Designing a nanobody against the toxin HigB-2

This site on HigB-2 poses a problem of mixed chemistry. Leucine, isoleucine and tyrosine side chains offer greasy surface to cover, but they lie among acids, amides and a histidine, which need either water or hydrogen-bond partners. A binder has to bury the first kind without stranding the second.

Target sequence: MLFIETHIFTEDVKELLNDDEYREFQQFMADNPDWGDVIQNTGGLRKIRWAARGKGKRGGVRVIYYHKVTESQIRLLLIYKKGVQDDLSEGDKRQLRALTEGW

Starting nanobody: QVQLVESGGGLVQPGGSLRLSCAASGFTFGLIVMYWVRQAPGKGPEWLSHMITVGNLKKYTDSVKGRFTISRDNAKNTLYLQMNSLKPDDTAVYYCVAFFESVPGPYYWGQGTQVTVSS

Folding the sequences together gives this model.
């Protein structure tokens, strides 16, 4: 399983997860690439709620990602804590659809 | 052509406020990261804040958290930095910067706007 990060994901994950927690997340995603809920009208993006082992409910993160099945890739777009971002607007989804159109 | 034009800088007294604007043009749809970066004379750049063109995710460096607020007006394609409780140490040239997630490439920089905080 290949992980491909956006620039912003790379920056933000370092603020939210330590190295061991991020490896735990990557292993979970490798074993469960379709666990996240499909986000309608984005061309197949998914949102997953995840917390490292030993973290409480408030230690969790949200990740927006894409599973490119034909290439065994997980493309990690955004990571943030609960409550930082509301549901994506229709305008947001159109911008994300434009990104995923060539995927 | 990507163009970023900053405005709103000037001379202000300590404790004062300024609102910087960055008019953006030449963008296609996609995931874009917009930054405010400042550079004082003889110092390296300091990356203050960023937000993305999707959703409402915002980040701040510790030195400005609670005093500066980044925002965006999608209808005007304009990025803002509201700066409150200004200090002499905030004196710098402030740049608007963009990074396009959909295309490998450089950061795109505006020409900058001078902010001077002095009695």
């Amino acid at each position: 399983m290949l992980f491909i990060e956006t620039h912003i994901f790379t920056e933000d994950v370092k603020e939210l997860l330590n190295d061991d927690e991020y490896r735990e997340f990557q292993q979970f995603m490798a074993d469960n690439p379709d666990w996240g809920d499909v986000i309608q009208n984005t061309g197949g993006l998914r949102k997953i709620r995840w917390a490292a082992r030993g973290k409480g409910k408030r230690g969790g993160v949200r990740v927006i990602y894409y599973h490119k099945v034909t290439e065994s890739q997980i493309r990690l777009l955004l990571i943030y804590k609960k409550g930082v971002q509301d549901d994506l607007s229709e305008g947001d989804k159109r911008q994300l659809r434009a990104l995923t159109e060539g995927w | 052509q990507v163009q970023l034009v900053e405005s709103g800088g000037g001379l202000v007294q300590p404790g004062g406020s300024l609102r910087l604007s960055c008019a953006a043009s030449g963008f296609t749809f996609g995931l874009i990261v917009m930054y405010w970066v400042r550079q004082a004379p003889g110092k390296g750049p300091e990356w203050l804040s960023h937000m993305i063109t999707v959703g409402n995710l915002k980040k701040y460096t510790d030195s400005v958290k609670g005093r500066f607020t980044i925002s965006r007006d999608n209808a005007k394609n304009t990025l803002y930095l509201q700066m409150n409780s200004l200090k002499p140490d905030d004196t710098a040239v402030y740049y608007c910067v963009a990074f396009f997630e959909s295309v490998p490439g450089p950061y795109y920089w505006g020409q900058g706007t001078q902010v001077t905080v002095s009695s």

All structures and outcomes here come from computed predictions of the interface, and no affinity has been measured. Numbering runs sequentially along each chain, without an antibody scheme. Each step mutates the baseline, meaning the best design so far. Mutated residues always belong to the binder, and the residues they contact belong to the target.

1. Q: Glu101 in CDR3 rests against target Thr6 and His7 and hydrogen-bonds to the backbone of His7 and Ile8. Does Glu101Asp leave predicted binding better or worse than the baseline's?

A: Worse, so glutamate stays. Aspartate keeps the same contacts, and binder Leu31 even gains one with Thr6, so the contacts do not explain the loss. Perhaps the shorter side chain reaches the backbone with poorer geometry.

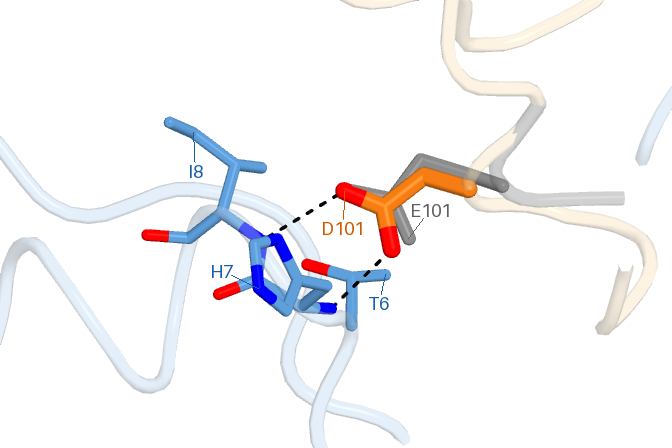
Glu101Asp beside target Thr6, His7 and Ile8, with the old side chain gray, the new one orange and target residues blue. These views use one predicted model apiece and draw its polar contacts as dashes; the text goes by what most predictions agree on, which may be fewer bonds.

2. Q: Ser102 in CDR3 only grazes target Leu99. Is complex formation predicted to be favored or disfavored by Ser102Asn?

A: Neither, and the baseline stands. Asparagine does settle against Leu99, but a polar amide probably gains little from a hydrocarbon neighbor.

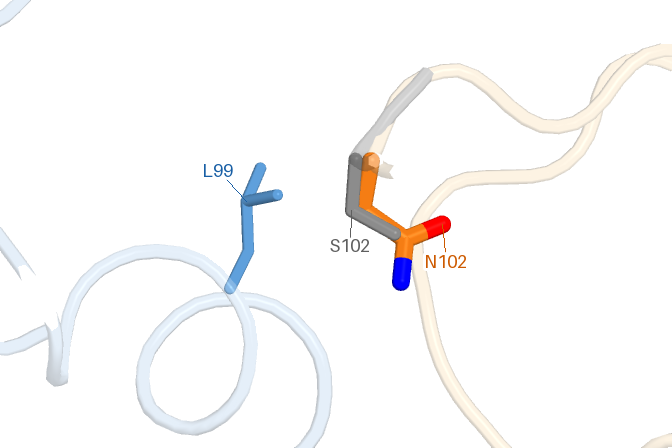
Ser102Asn beside target Leu99.

3. Q: Tyr107 in CDR3 hydrogen-bonds to target His7. Is the Tyr107Ile variant expected to bind more tightly than the baseline?

A: No, about as tightly, and it is not kept. Isoleucine makes no lasting target contact, which suggests that the lost hydrogen bond is worth little.

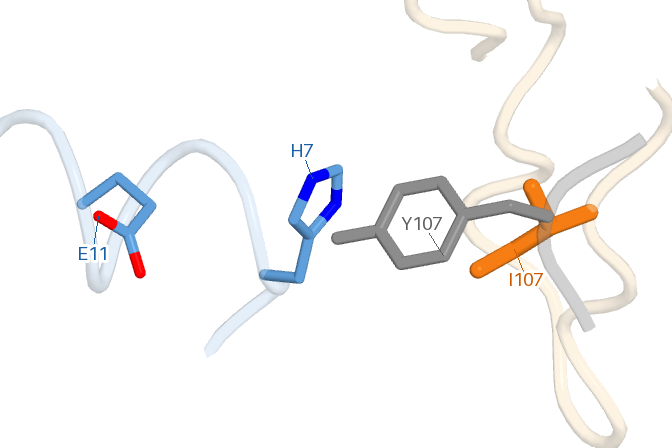
Tyr107Ile with target His7 and Glu11.

4. Q: Phe29 in CDR1 lies against target Ala98, Glu101 holds the His7 and Ile8 backbone, and Ser102 brushes Leu99. What is the predicted effect of Phe29His/Glu101Leu/Ser102Leu on binding?

A: Negative, and strongly so. The variant cannot be placed reliably on the target and is dropped. Leucine's inability to accept the hydrogen bonds at position 101 is a plausible cause, though the mutations cannot be separated here.

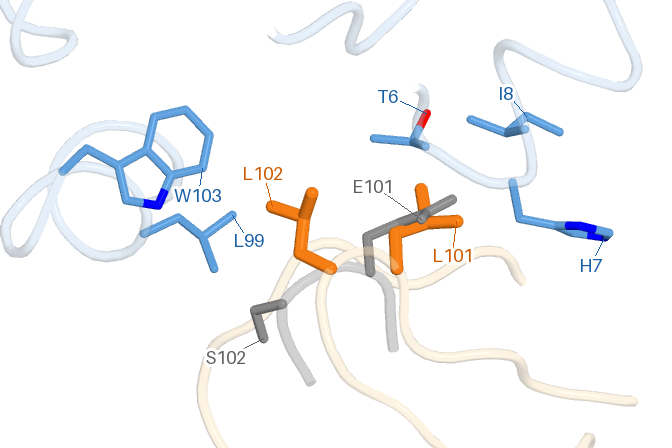
Glu101Leu and Ser102Leu with target Thr6, His7, Ile8, Leu99 and Trp103.

5. Q: In CDR2, Thr53 skims target Asp92 and Gln95, and the Gly55 backbone hydrogen-bonds to Asp92. Phe100 in CDR3 has no stable contact. Does Thr53Asn/Gly55Leu/Phe100Val make modelled binding better or worse?

A: Better, and all three enter the baseline. Leu55 keeps the backbone bond and adds packing against Tyr80 and Leu88, while Asn53 stays marginal and Val100 stays clear of the target. Elsewhere, the binder's Gly30 backbone bonds to Gln95, its Leu31 reaches Leu78, and its His50 bonds to Asp12. Covering hydrophobic surface with leucine is an appealing explanation, but no mutation is isolated.

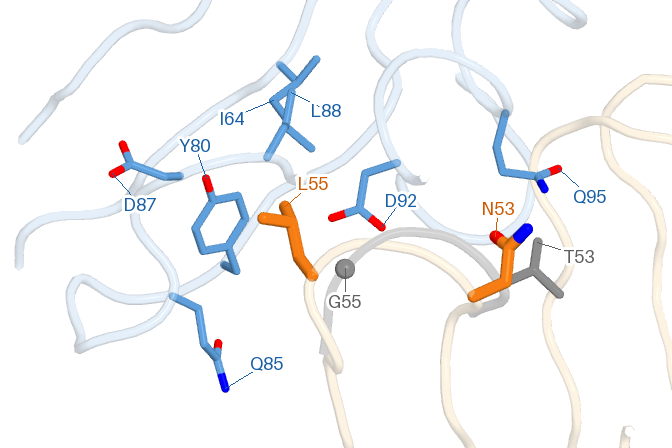
Gly55Leu and Thr53Asn among target residues including Tyr80, Leu88, Asp92 and Gln95.

6. Q: Asn56 in CDR2 now has only a glancing contact with target Gln85. Is Asn56Asp expected to favor or disfavor the complex?

A: Neither, so asparagine remains. Aspartate just brushes Val84 and Gln85, while binder Leu55 gains contact with Asp86 and loses its backbone bond to Asp92. Position 56 probably lies too far out for the charge to matter much.

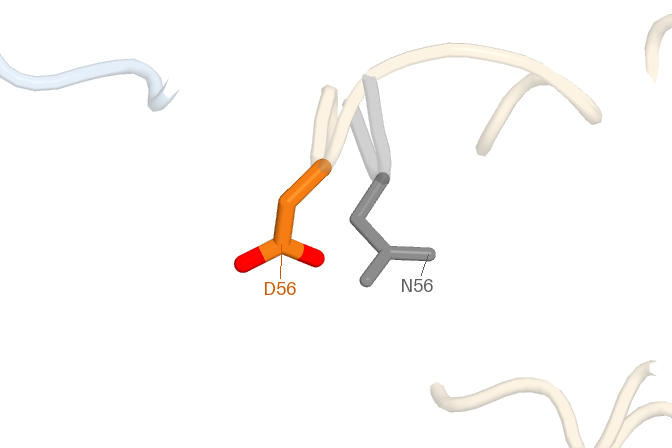
Asn56Asp, with no target residue close enough to be drawn.

7. Q: Ile52 in CDR2 presses against target Ile8 and Leu78. Is the Ile52Thr variant predicted to bind more tightly?

A: Yes, and it becomes the baseline. Threonine keeps Ile8 but gives up Leu78, which binder Val54 now touches. Binder Leu55 adds contact with Gln85, and binder Tyr35 gains a hydrogen bond to His7. A smaller, more polar side chain may let its neighbors seat more closely.

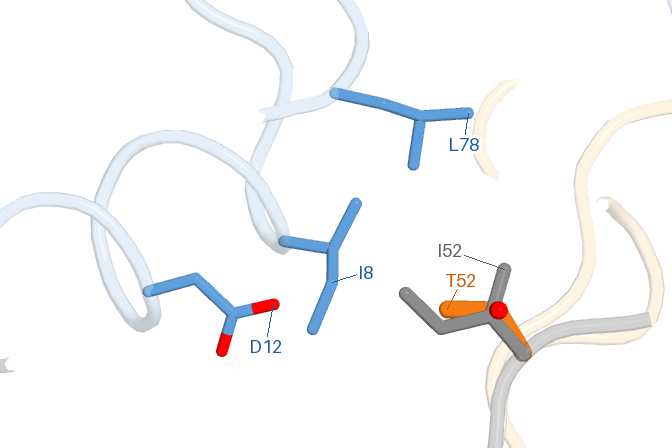
Ile52Thr with target Ile8, Asp12 and Leu78.

8. Q: Leu55 covers target Tyr80, Gln85 and Leu88 and bonds through its backbone to Asp92, while Glu101 grips the His7 and Ile8 backbone. What is the computed effect of Leu55Ala/Glu101Pro on binding?

A: Negative, by a wide margin, and the pair is discarded. No dependable binding pose emerges. Alanine removes most of a packing side chain, and proline removes the carboxylate while constraining CDR3, so either or both could be responsible.

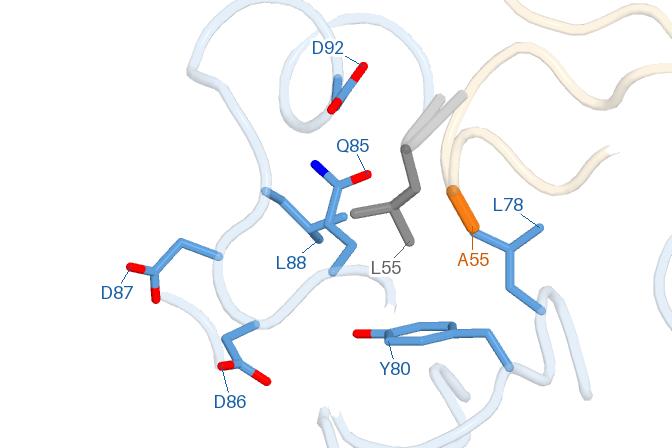
Leu55Ala among target residues including Tyr80, Gln85, Leu88 and Asp92.

9. Q: His50 in CDR2 sits against target Ile8 and hydrogen-bonds to Asp12. Does His50Phe leave predicted binding better or worse?

A: Worse, and histidine stays. Phenylalanine still meets Ile8 but has no donor for Asp12. Binder Tyr35 also loses Glu11, and binder Leu31 loses Leu99. This border between greasy and acidic surface seems to suit a ring that can also hydrogen-bond.

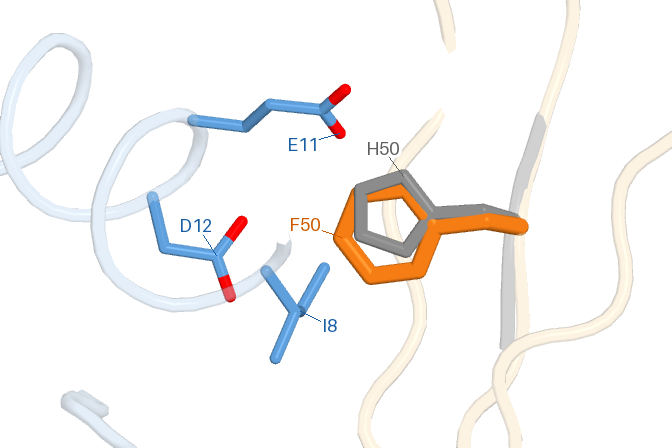
His50Phe with target Ile8, Glu11 and Asp12.

10. Q: Glu101 still contacts target Thr6 and His7 and bonds to the His7 and Ile8 backbone. Is complex formation predicted to be favored or disfavored by Glu101Leu alone?

A: Disfavored, leaving the baseline unchanged. Leucine touches only Thr6, and the backbone bonds vanish. Binder Leu31 loses Leu99, and binder Tyr35 loses its bond to His7 and its packing on Glu11. Backbone NH groups at the start of a helix welcome an acceptor, so together with step 1 this suggests that both the carboxylate and its reach matter.

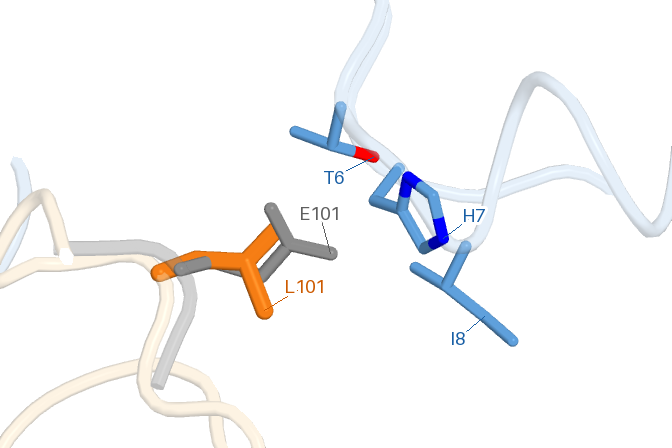
Glu101Leu beside target Thr6, His7 and Ile8.

11. Q: Phe29 lies along target Arg94, Gln95 and Ala98, Leu55 covers Tyr80, Gln85 and Leu88 with a backbone bond to Asp92, and Tyr107 touches and bonds to His7. Is Phe29Trp/Leu55Phe/Tyr107Trp expected to bind more tightly?

A: No, less tightly, and it is set aside. Trp29 keeps the same partners, and Trp107 touches His7 without bonding. Phe55 shifts to Ile64, Leu78, Asp86 and Leu88, losing the Asp92 bond. Binder Thr52 slips off Ile8 and binder Val54 off Leu78, hinting that the combined bulk disturbs the fit of CDR2.

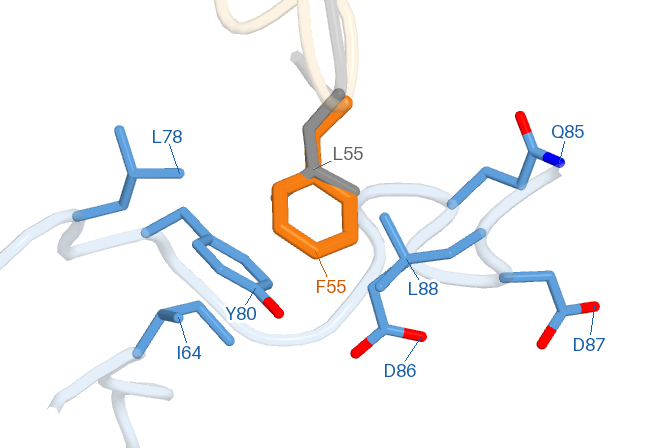
Leu55Phe among target residues including Ile64, Leu78, Tyr80, Asp86 and Leu88.

12. Q: Tyr35 in CDR1 hydrogen-bonds to target His7 and Glu11 and also leans on Glu11. What, is the predicted effect of Tyr35Leu on binding?

A: Neutral, so tyrosine is retained. Leucine makes no steady contact, and binder Tyr107 loses His7 too. However, binder Lys59 gains a salt bridge and a hydrogen bond with Glu11, and binder Glu101 gains a bond to His7, which may compensate.

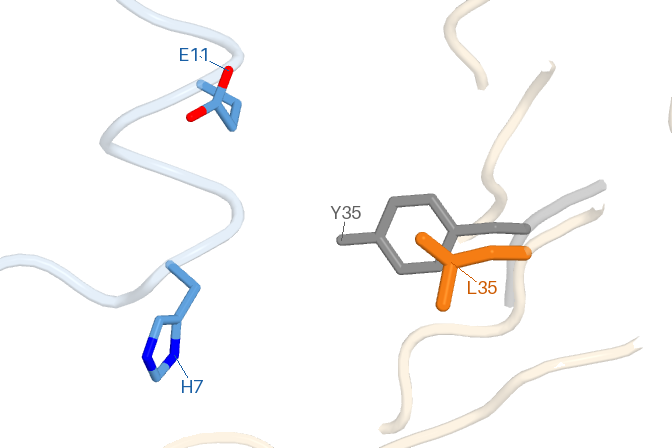
Tyr35Leu with target His7 and Glu11.

13. Q: Asn53 grazes target Asp92 and Gln95. In CDR3, Phe99 rests on His7 and Val103 has no lasting contact. Does Asn53Thr/Phe99Tyr/Val103Glu make modelled binding better or worse?

A: Neither, and none is carried forward. Each new residue has the same contacts, or lack of them, as the old one, which probably explains the tie. Binder Val54 gains Gln95, while binder Phe29 loses Gln95 and Ala98 and binder Leu55 loses Gln85.

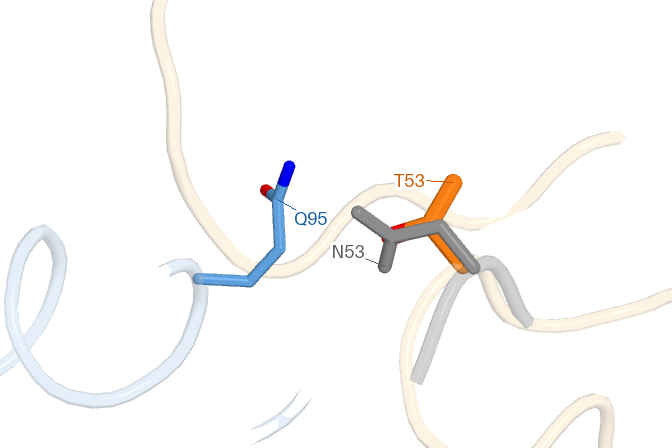
Asn53Thr beside target Gln95.

14. Q: The Gly30 backbone in CDR1 bonds to target Gln95. Val54 nestles against Leu78, Asp92 and Leu96, and Leu55 covers Tyr80, Gln85 and Leu88. Is Gly30Tyr/Val54Ala/Leu55Trp predicted to favor or disfavor the complex?

A: It is heavily disfavored, and the baseline holds. The variant has no trustworthy pose, so any reason is a guess. The two large rings may crowd the interface, while alanine may leave a gap beside Leu78 and Leu96.

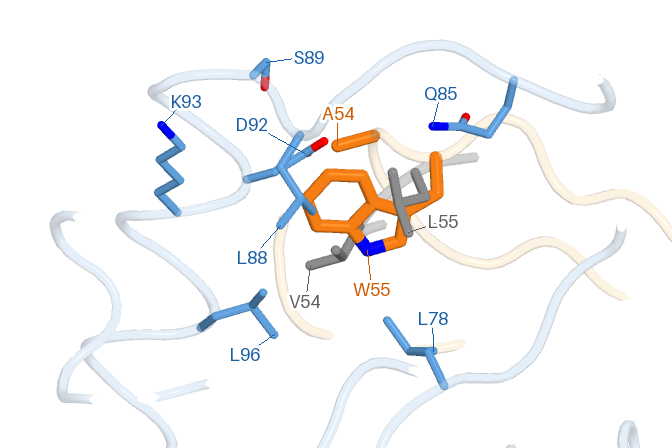
Leu55Trp and Val54Ala, laid onto the baseline's pose, with target residues including Leu78, Leu88, Asp92 and Leu96.

15. Q: Phe29 contacts target Arg94, Gln95 and Ala98, and His50 touches Ile8 and bonds to Asp12. Is the Phe29Leu/His50Phe variant expected to bind more tightly?

A: No, less tightly, and it is dropped. Leu29 keeps the same partners. Phe50 again lacks the Asp12 bond and binder Tyr35 again loses Glu11, although binder Lys59 now pairs with Asp12. Step 9 suggests that His50Phe is enough to account for the decline.

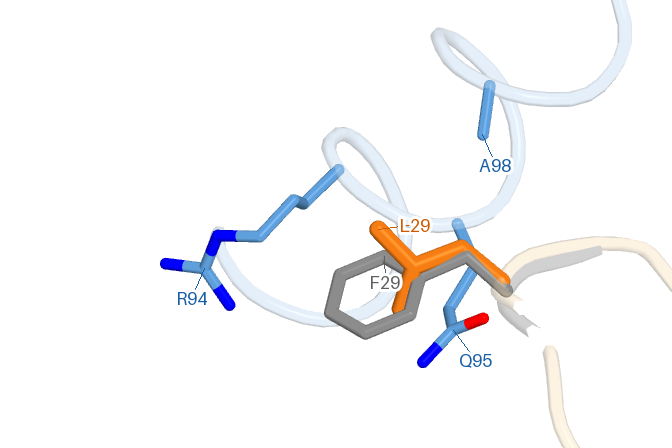
Phe29Leu with target Arg94, Gln95 and Ala98.

16. Q: Leu31 in CDR1 touches target Leu78 and Leu99, and Tyr35 bonds to His7 and Glu11. How is Leu31Phe/Tyr35His predicted to affect binding?

A: Negatively, so neither is kept. Phe31 now meets Ile8, Leu78 and Leu96, and His35 has no stable partner. Among other shifts, binder His50 loses its bond to Asp12. Since step 12 tolerates losing the tyrosine, suspicion falls on the bulk of Phe31, though His35 is not cleared.

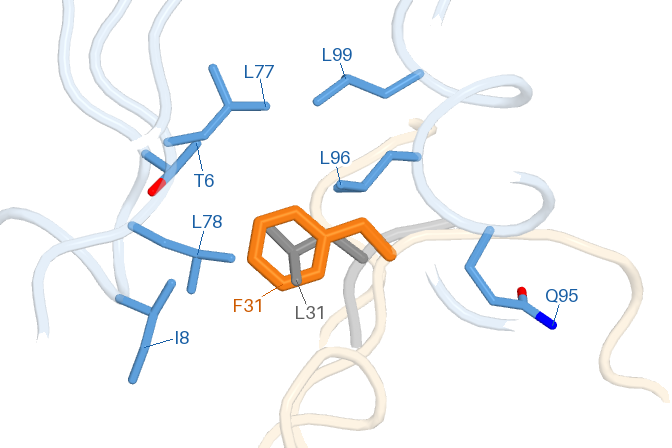
Leu31Phe among target residues including Ile8, Leu78, Leu96 and Leu99.

17. Q: Thr52 rests on target Ile8, and Asn53 skims Asp92 and Gln95. Does Thr52Val/Asn53Thr leave computed binding better or worse?

A: Worse, and the baseline stands. Valine touches both Ile8 and Leu78, as isoleucine does, and Thr53 remains marginal. Binder Gly30 and Phe29 lose Gln95, and binder Tyr35 packs less on Glu11. Asn53Thr appears harmless in step 13, albeit in company, so valine is the likelier cause. It is nearly threonine's size, which hints that the hydroxyl matters.

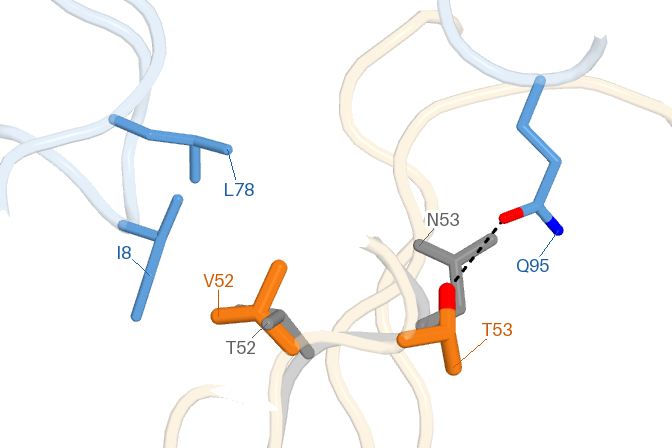
Thr52Val and Asn53Thr with target Ile8, Leu78 and Gln95.

18. Q: In CDR1, Phe29 lies along target Arg94, Gln95 and Ala98, and Val33 touches Ile8. Is complex formation predicted to be favored or disfavored by Phe29Ser/Val33Thr?

A: Favored, and both join the baseline. Ser29 only brushes Gln95 and Ala98, while Thr33 keeps Ile8. No new contact explains the gain, and neither mutation is isolated. Small hydroxyl side chains may simply suit these partly polar surroundings.

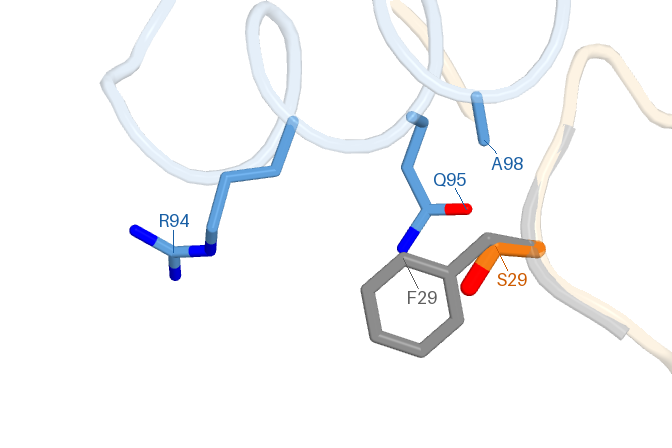
Phe29Ser with target Arg94, Gln95 and Ala98.

The best design overall comes from step 18 and carries Phe29Ser/Val33Thr/Ile52Thr/Thr53Asn/Gly55Leu/Phe100Val. It is predicted to bind far better than the starting nanobody, with a confidently modelled interface.

Final nanobody: QVQLVESGGGLVQPGGSLRLSCAASGFTSGLITMYWVRQAPGKGPEWLSHMTNVLNLKKYTDSVKGRFTISRDNAKNTLYLQMNSLKPDDTAVYYCVAFVESVPGPYYWGQGTQVTVSS

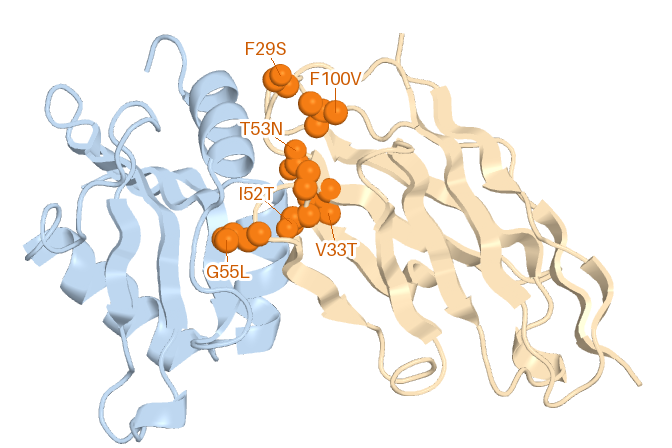
The whole final complex, with the target pale blue, the binder pale orange and the side chains that differ from the start as orange spheres.

On this target, the predictions favor medium-sized aliphatic side chains over the hydrophobic surface. Binder Leu31, Val54, Leu55 and Leu57 together cover target Leu78, Tyr80, Leu88, Leu96 and Leu99. Around target Ile8 they favor residues that combine packing with polarity: threonine at binder position 52, probably also at 33, and histidine at 50, which bonds to target Asp12.

The best-supported polar anchor is binder Glu101, reaching the backbone of target His7 and Ile8. The backbones of binder Gly30 and Leu55 add bonds to target Gln95 and Asp92. Binder Phe99, Tyr35 and Tyr107 surround target His7, though each tyrosine appears individually replaceable, and position 29 needs no large ring.

The predictions argue against shortening or removing the acid at binder position 101 and against purely hydrophobic residues at 50 or 52. More tentatively, because those mutations come only in groups, they discourage aromatic bulk at 30, 31 and 55 and trimming 54 or 55 to alanine.